Biochemist: A binder for this site on a bacterial DUF2493 domain-containing protein must cover exposed hydrophobic side chains while accommodating the charged groups around them, across both helix and strand. Our starting point is a nanobody, numbered sequentially along its chain.

The target is: MLINLRSQMKIIVCGSQNYQNQSLLTNALREYTRRHKVSTIVIGTEPGAETMTAEWAMQNGVRLSIIPTDRKVPREHAVIERNKRLIATHHDAKAVLHFVGSEGSEDLCLRALGSNMVVDDVVGAVR

The starting nanobody is: EVQLVESGGGLVQPGGSLTLSCAASGFDIRSGIVAWYRQAPGKKRELVAGIRPDGYKTYMDSVKGRFTISRDNAKNSVYLQMNSLRAEDTAVYYCATEVRRYHEGKGVFAELLWGQGTLVTVSS

Predicted complex (target, then binder):
Amino acid sequence: MLINLRSQMKIIVCGSQNYQNQSLLTNALREYTRRHKVSTIVIGTEPGAETMTAEWAMQNGVRLSIIPTDRKVPREHAVIERNKRLIATHHDAKAVLHFVGSEGSEDLCLRALGSNMVVDDVVGAVR
Amino acid sequence: EVQLVESGGGLVQPGGSLTLSCAASGFDIRSGIVAWYRQAPGKKRELVAGIRPDGYKTYMDSVKGRFTISRDNAKNSVYLQMNSLRAEDTAVYYCATEVRRYHEGKGVFAELLWGQGTLVTVSS
Repeated sequence: MLINLRSQMKIIVCGSQNYQNQSLLTNALREYTRRHKVSTIVIGTEPGAETMTAEWAMQNGVRLSIIPTDRKVPREHAVIERNKRLIATHHDAKAVLHFVGSEGSEDLCLRALGSNMVVDDVVGAVR
Repeated sequence: EVQLVESGGGLVQPGGSLTLSCAASGFDIRSGIVAWYRQAPGKKRELVAGIRPDGYKTYMDSVKGRFTISRDNAKNSVYLQMNSLRAEDTAVYYCATEVRRYHEGKGVFAELLWGQGTLVTVSS
């Protein structure tokens, strides 16, 4: 299936656990998926942008891959350890949609950039 | 024009120390994240350490406690102090910084500007 191989696009969504602008996030996801055939959205389990994205994906029938923190890893290291696993597991992701940074989301974006992913700074693109 | 220039690589013995420098020109190093990456032969490039504009520092687990990233604002430079070096630390080390570029009709994107790299060899 040539179209499925060429058009399957995996994206990562991340952002601050304090991100609250659901209408902006929803519009950004709708616009992005209108322009790109998204097969899978990859998220963590943080409140805010990631949780809103999970709700949106379920309502819109988009597959989710959820990469949680490891409860056995000490709290101060858990997000960085998770970000490493997320990027390693989903090295085939094409883009990151980033909704207002936090320590954890900035780390994830930096790792994604180092893995040649496109990072779309959605809330930084004010026109 | 924006530019990063690394220096300080070389040959060291296991247990030794080395300081890498990353000098920035054409922009203020406080304007974005500055990071050190490394790539060993046959391996993927990996993030070693980063420093945010607010001074927050991150490290990969295997270098934590041995490597220290720092910034000298007056010299517009970032450093990586590497102590207790091991053979596994052998790699080309790259300095990189986050830049933002506007793509008309598409938005603002984060990208990495890379230096040329400096080789660190840890060998007896």

Structural biologist: All structures and shifts in binding here are computed, and none has been checked by experiment. At the start, binder I33, Y37 and L47 gather around the target's helical L110. In CDR3, V108 and A110 form backbone hydrogen bonds with target strand residues D121 and V119. Binder D61 and R100 make salt bridges to target K84 and D121, respectively.

Biochemist: What happens with T58N in CDR2 and A110L in CDR3?

Structural biologist: This mutant is predicted to bind better and becomes the working design. The binder's new L110 keeps the backbone bond and extends its packing from target V119 to C109 and D121, plausibly filling space that alanine leaves empty. Binder position 58 trades packing on target I80 for a glancing contact with D107. Binder R52 also gains a salt bridge to target E106, whose close approach to the like-charged binder E98 disappears. Neither swap can be credited alone.

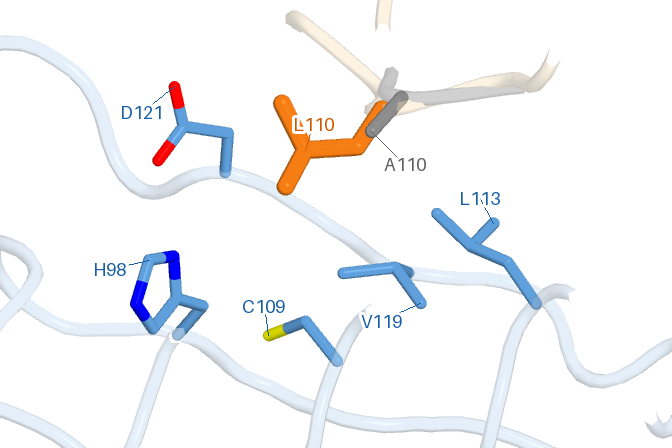
Binder A110L among target H98, C109, L113, V119 and D121, with the old side chain gray, the new one orange and target residues blue. The close-ups each come from a single predicted structure, whose polar contacts are dashed; only those that persist from model to model count as bonds in the text.

Biochemist: How about I33Y in CDR1 with K106Q in CDR3?

Structural biologist: The modelled interaction gets much weaker. Tyrosine rests against target E106 and L110 as isoleucine does, and glutamine, like lysine, only grazes target D120. Binder R52 moves its salt bridge from target E106 to E103. The bulkier ring may displace it, though the two swaps aren't separated.

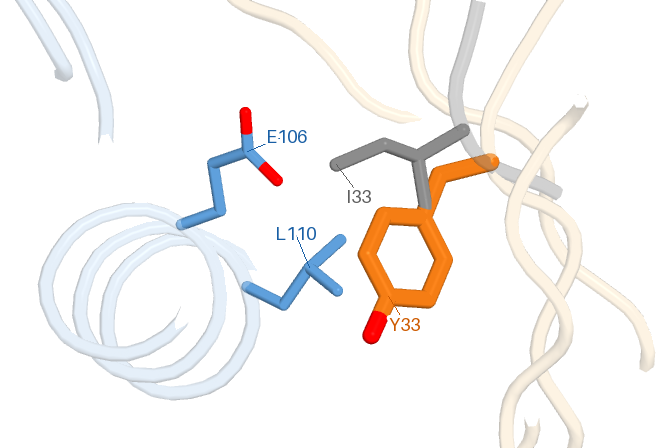
Binder I33Y beside target E106 and L110.

Biochemist: And K106T alone?

Structural biologist: It is predicted to bind worse. The faint contact with target D120 goes, and a new hydrogen bond from binder N58 to target D107 evidently doesn't compensate. Lysine's positive charge may help near this acidic strand even without a salt bridge.

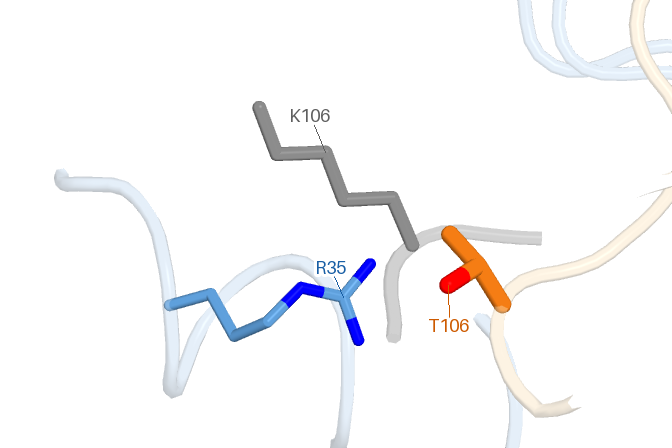
Binder K106T, shown with target R35.

Biochemist: What if K106T comes with G32E in CDR1?

Structural biologist: Predicted binding falls sharply, and no reliable bound arrangement emerges. Binder G32 has no lasting target contact to lose. Glutamate might strain the loop or repel the acidic site, on top of the cost of removing the lysine.

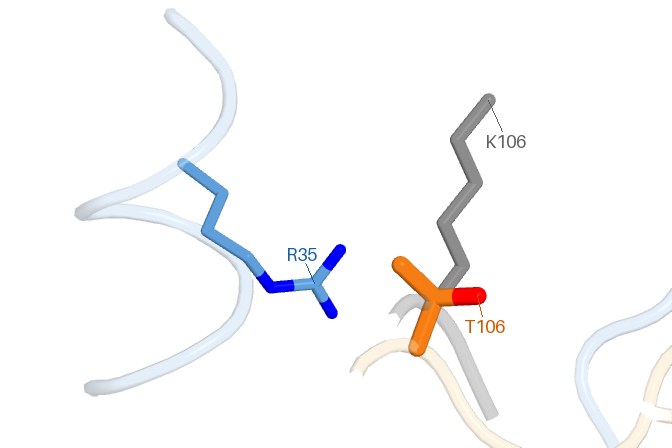
The K106T swap of this pair, with target R35.

Biochemist: And K106T with its neighbour, G107T?

Structural biologist: This mutant is also expected to bind far worse, and its placement is uncertain. Binder G107 makes no persistent target contact, but glycine allows backbone angles that threonine resists. That freedom may help the following residues line up with the target strand.

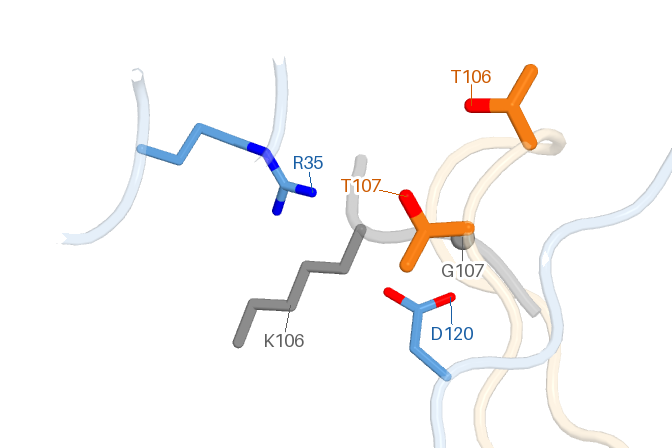
Binder K106T and G107T overlaid on the earlier design's pose, with target R35 and D120.

Biochemist: What do I33G and N58R do together?

Structural biologist: They greatly weaken the modelled interaction, leaving no trustworthy view of the new contacts. Glycine removes the side chain covering target E106 and L110, while arginine adds bulk where asparagine just brushes target D107. Lost hydrophobic cover is a reasonable suspect, but either swap could be responsible.

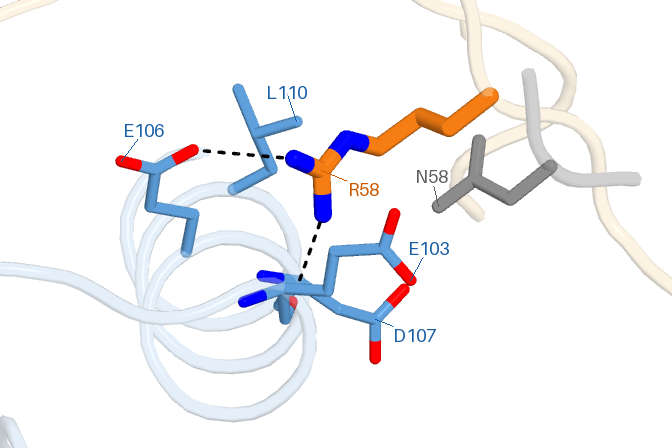
Binder N58R with target E103, E106, D107 and L110.

Biochemist: What about L112F in CDR3?

Structural biologist: It is predicted to bind much worse. The leucine sits against target L113, whereas the phenylalanine mutant cannot be placed with confidence. Both side chains are hydrophobic, so I infer that size and shape matter here.

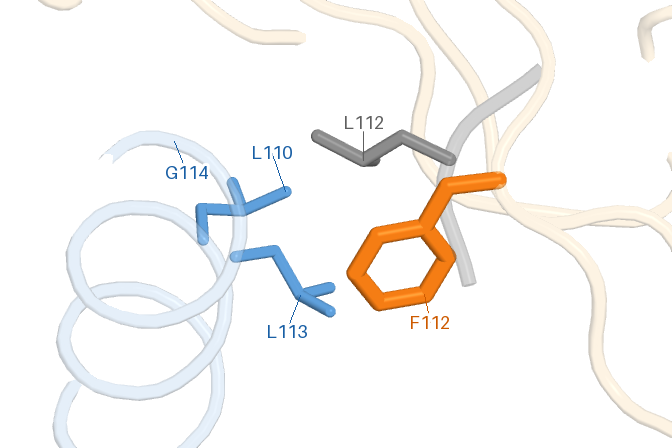
Binder L112F superimposed on the earlier design's pose, with target L110, L113 and G114.

Biochemist: Suppose the binder takes K106H and L110V?

Structural biologist: The computed interaction is far weaker, with no dependable binding geometry. Valine may be too short to span target C109, V119 and D121 as leucine does. However, the mostly neutral histidine also gives up lysine's charge near target D120, so the cause is ambiguous.

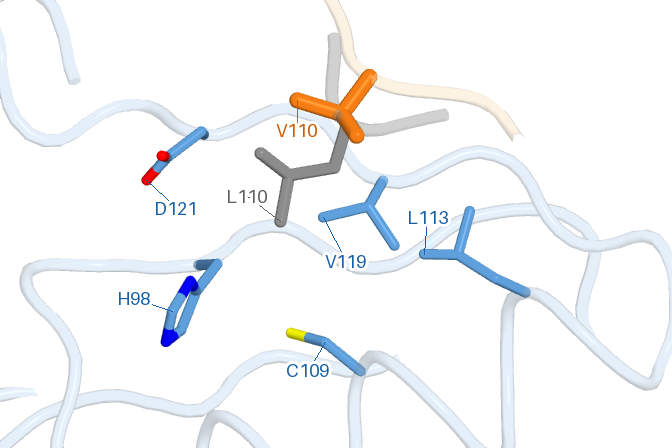
Binder L110V amid target H98, C109, L113, V119 and D121.

Biochemist: How does V108Y in CDR3 fare?

Structural biologist: The modelled interaction gets stronger, and the swap joins the working design. Valine and tyrosine make the same backbone hydrogen bond to target D121, so the contacts don't explain the gain. Both suit an extended backbone, and the ring may simply cover more surface.

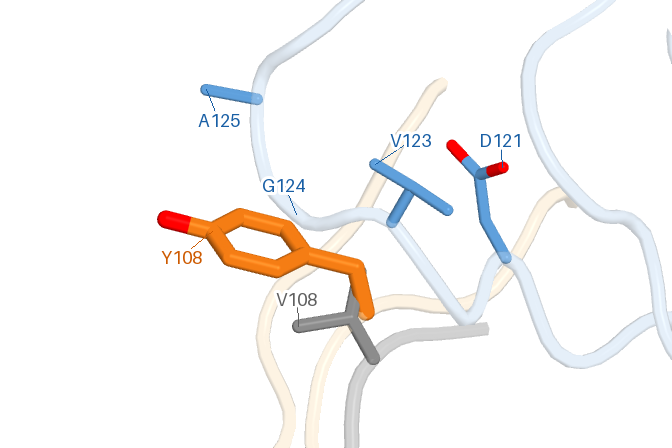
Binder V108Y with target D121, V123, G124 and A125.

Biochemist: What about F109K with E111Y, in the same loop?

Structural biologist: Predicted binding is essentially unchanged, so neither is kept. Lysine retains phenylalanine's packing against target V118 and D120, loses V119 and adds a salt bridge to D120. Binder position 111 only skims target L113 either way, and binder I33 picks up contact with target E106. Gains and losses may cancel.

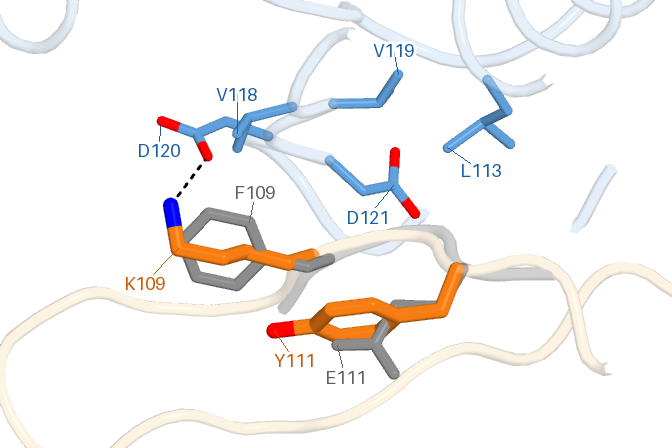
Binder F109K and E111Y with target L113, V118, V119, D120 and D121.

Biochemist: And D54R in CDR2?

Structural biologist: That mutant is predicted to bind far worse. Aspartate has no stable target contact, and with arginine the nanobody sits differently, the new side chain lightly touching target V100, G101 and E106. Adding positive charge near an acidic surface is apparently not enough in itself.

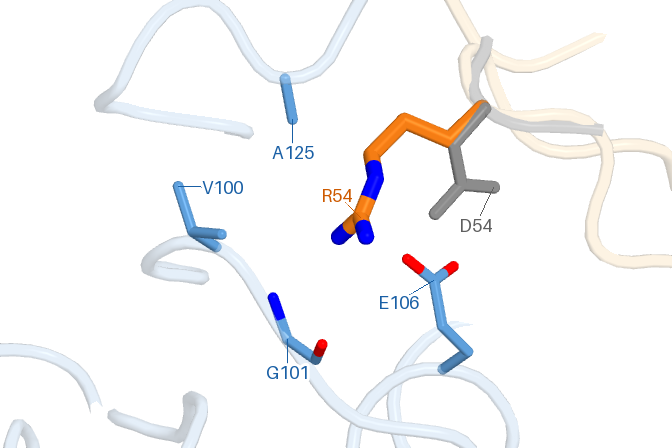
Binder D54R, with the old binder overlaid on the new pose, and target V100, G101, E106 and A125.

Biochemist: What comes of R100A with L110F in CDR3?

Structural biologist: The modelled interaction weakens greatly, and the complex has no convincing arrangement. Alanine cannot make arginine's salt bridge to target D121, and phenylalanine may crowd the space leucine occupies against target C109 and V119. Their contributions can't be separated.

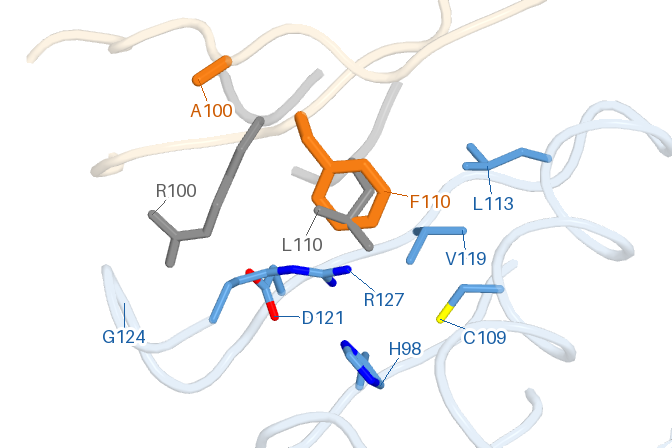
Binder R100A and L110F laid onto the earlier design's pose, with target residues including C109, L113, V119 and D121.

Biochemist: How about Y56R in CDR2 with G105P in CDR3?

Structural biologist: The pair is predicted to bind better, and both enter the working design. Where tyrosine hardly reaches target E103, arginine forms a salt bridge with it. Binder position 105 has no consistent target contact before or after, though proline could stiffen the loop. The charge pair is the visible change, but its effect isn't isolated.

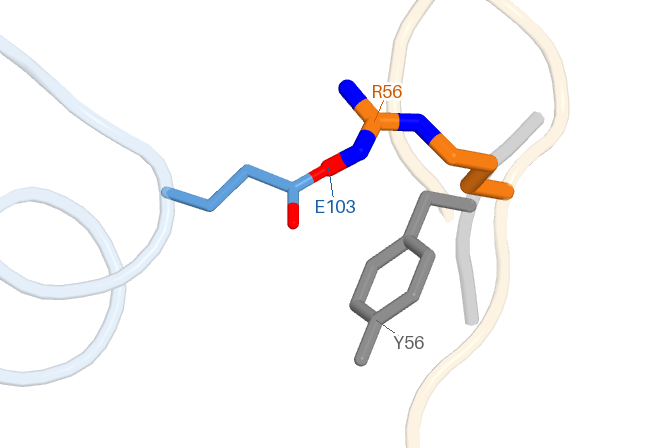
Binder Y56R beside target E103.

Biochemist: What does E111Y do by itself?

Structural biologist: Predicted binding gets much worse. Either residue makes only marginal contact with target L113, but its surroundings shift. Binder L110 loses target C109 and gains L113, while binder H103 now packs against and hydrogen-bonds to target D120. This suggests a less favorable seating of CDR3. The same swap causes no net loss alongside F109K, so that lysine may compensate, or the different background may matter.

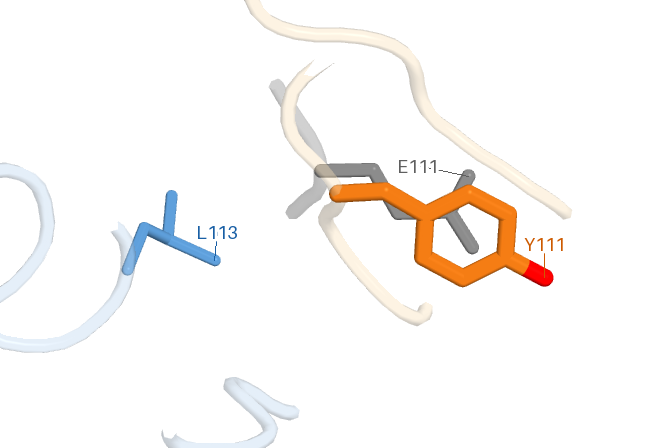
Binder E111Y beside target L113.

Biochemist: And E111M?

Structural biologist: The modelled interaction becomes far weaker, with no secure placement on the target. Glutamate's slight contact with target L113 doesn't account for that. It may support the loop's shape in a way that depends on its neighbours.

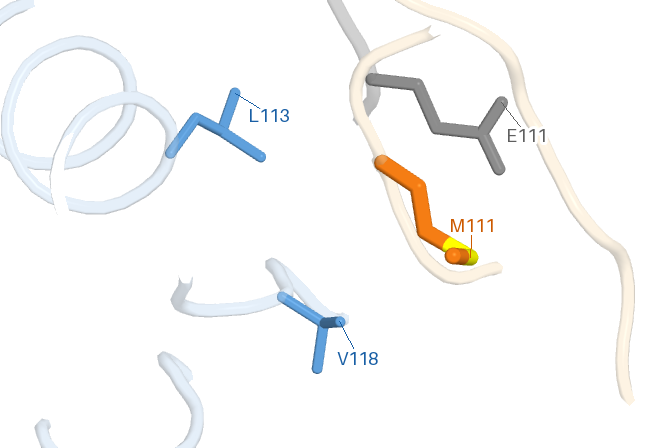
Binder E111M with target L113 and V118.

Biochemist: Which design comes out best overall?

Structural biologist: The one carrying Y56R, T58N, G105P, V108Y and A110L. It is predicted to bind far better than the starting nanobody, with a confidently modelled interface.

Its sequence is: EVQLVESGGGLVQPGGSLTLSCAASGFDIRSGIVAWYRQAPGKKRELVAGIRPDGRKNYMDSVKGRFTISRDNAKNSVYLQMNSLRAEDTAVYYCATEVRRYHEPKGYFLELLWGQGTLVTVSS

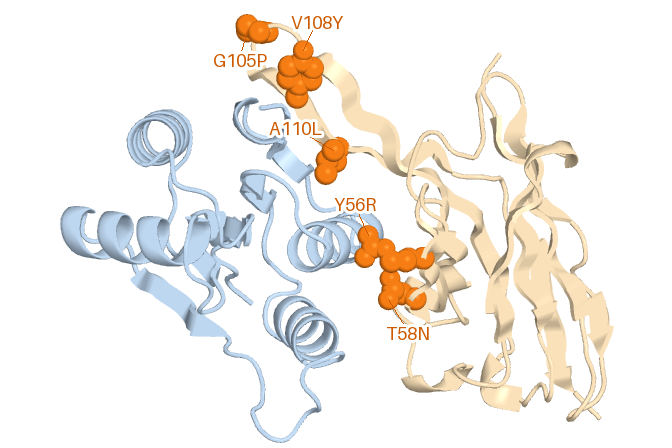
The whole final complex, with the target pale blue, the binder pale orange and side chains that differ from the start as orange spheres.

Biochemist: So what does this target want from a binder?

Structural biologist: The predictions favor a CDR3 that pairs with the target strand through the backbones of binder positions 108 and 110, with tyrosine at the first and leucine at the second. Binder F109 lies over target V118 and D120, and binder L112 meets target L113. Binder I33, Y37, L47 and W114 cover the target helix around L110, R111 and G114.

Around that core, they favor well-placed opposite charges: binder R52, R56 and R100 against target E106, E103 and D121, respectively, and binder D61 against target K84. They also favor keeping binder D54, K106 and E111, despite little direct contact. They argue against phenylalanine at binder 112 and arginine at 54. Less certainly, because the evidence comes from paired swaps, they discourage replacing the binder's G32, I33, R100 or G107, or exchanging its L110 for valine or phenylalanine.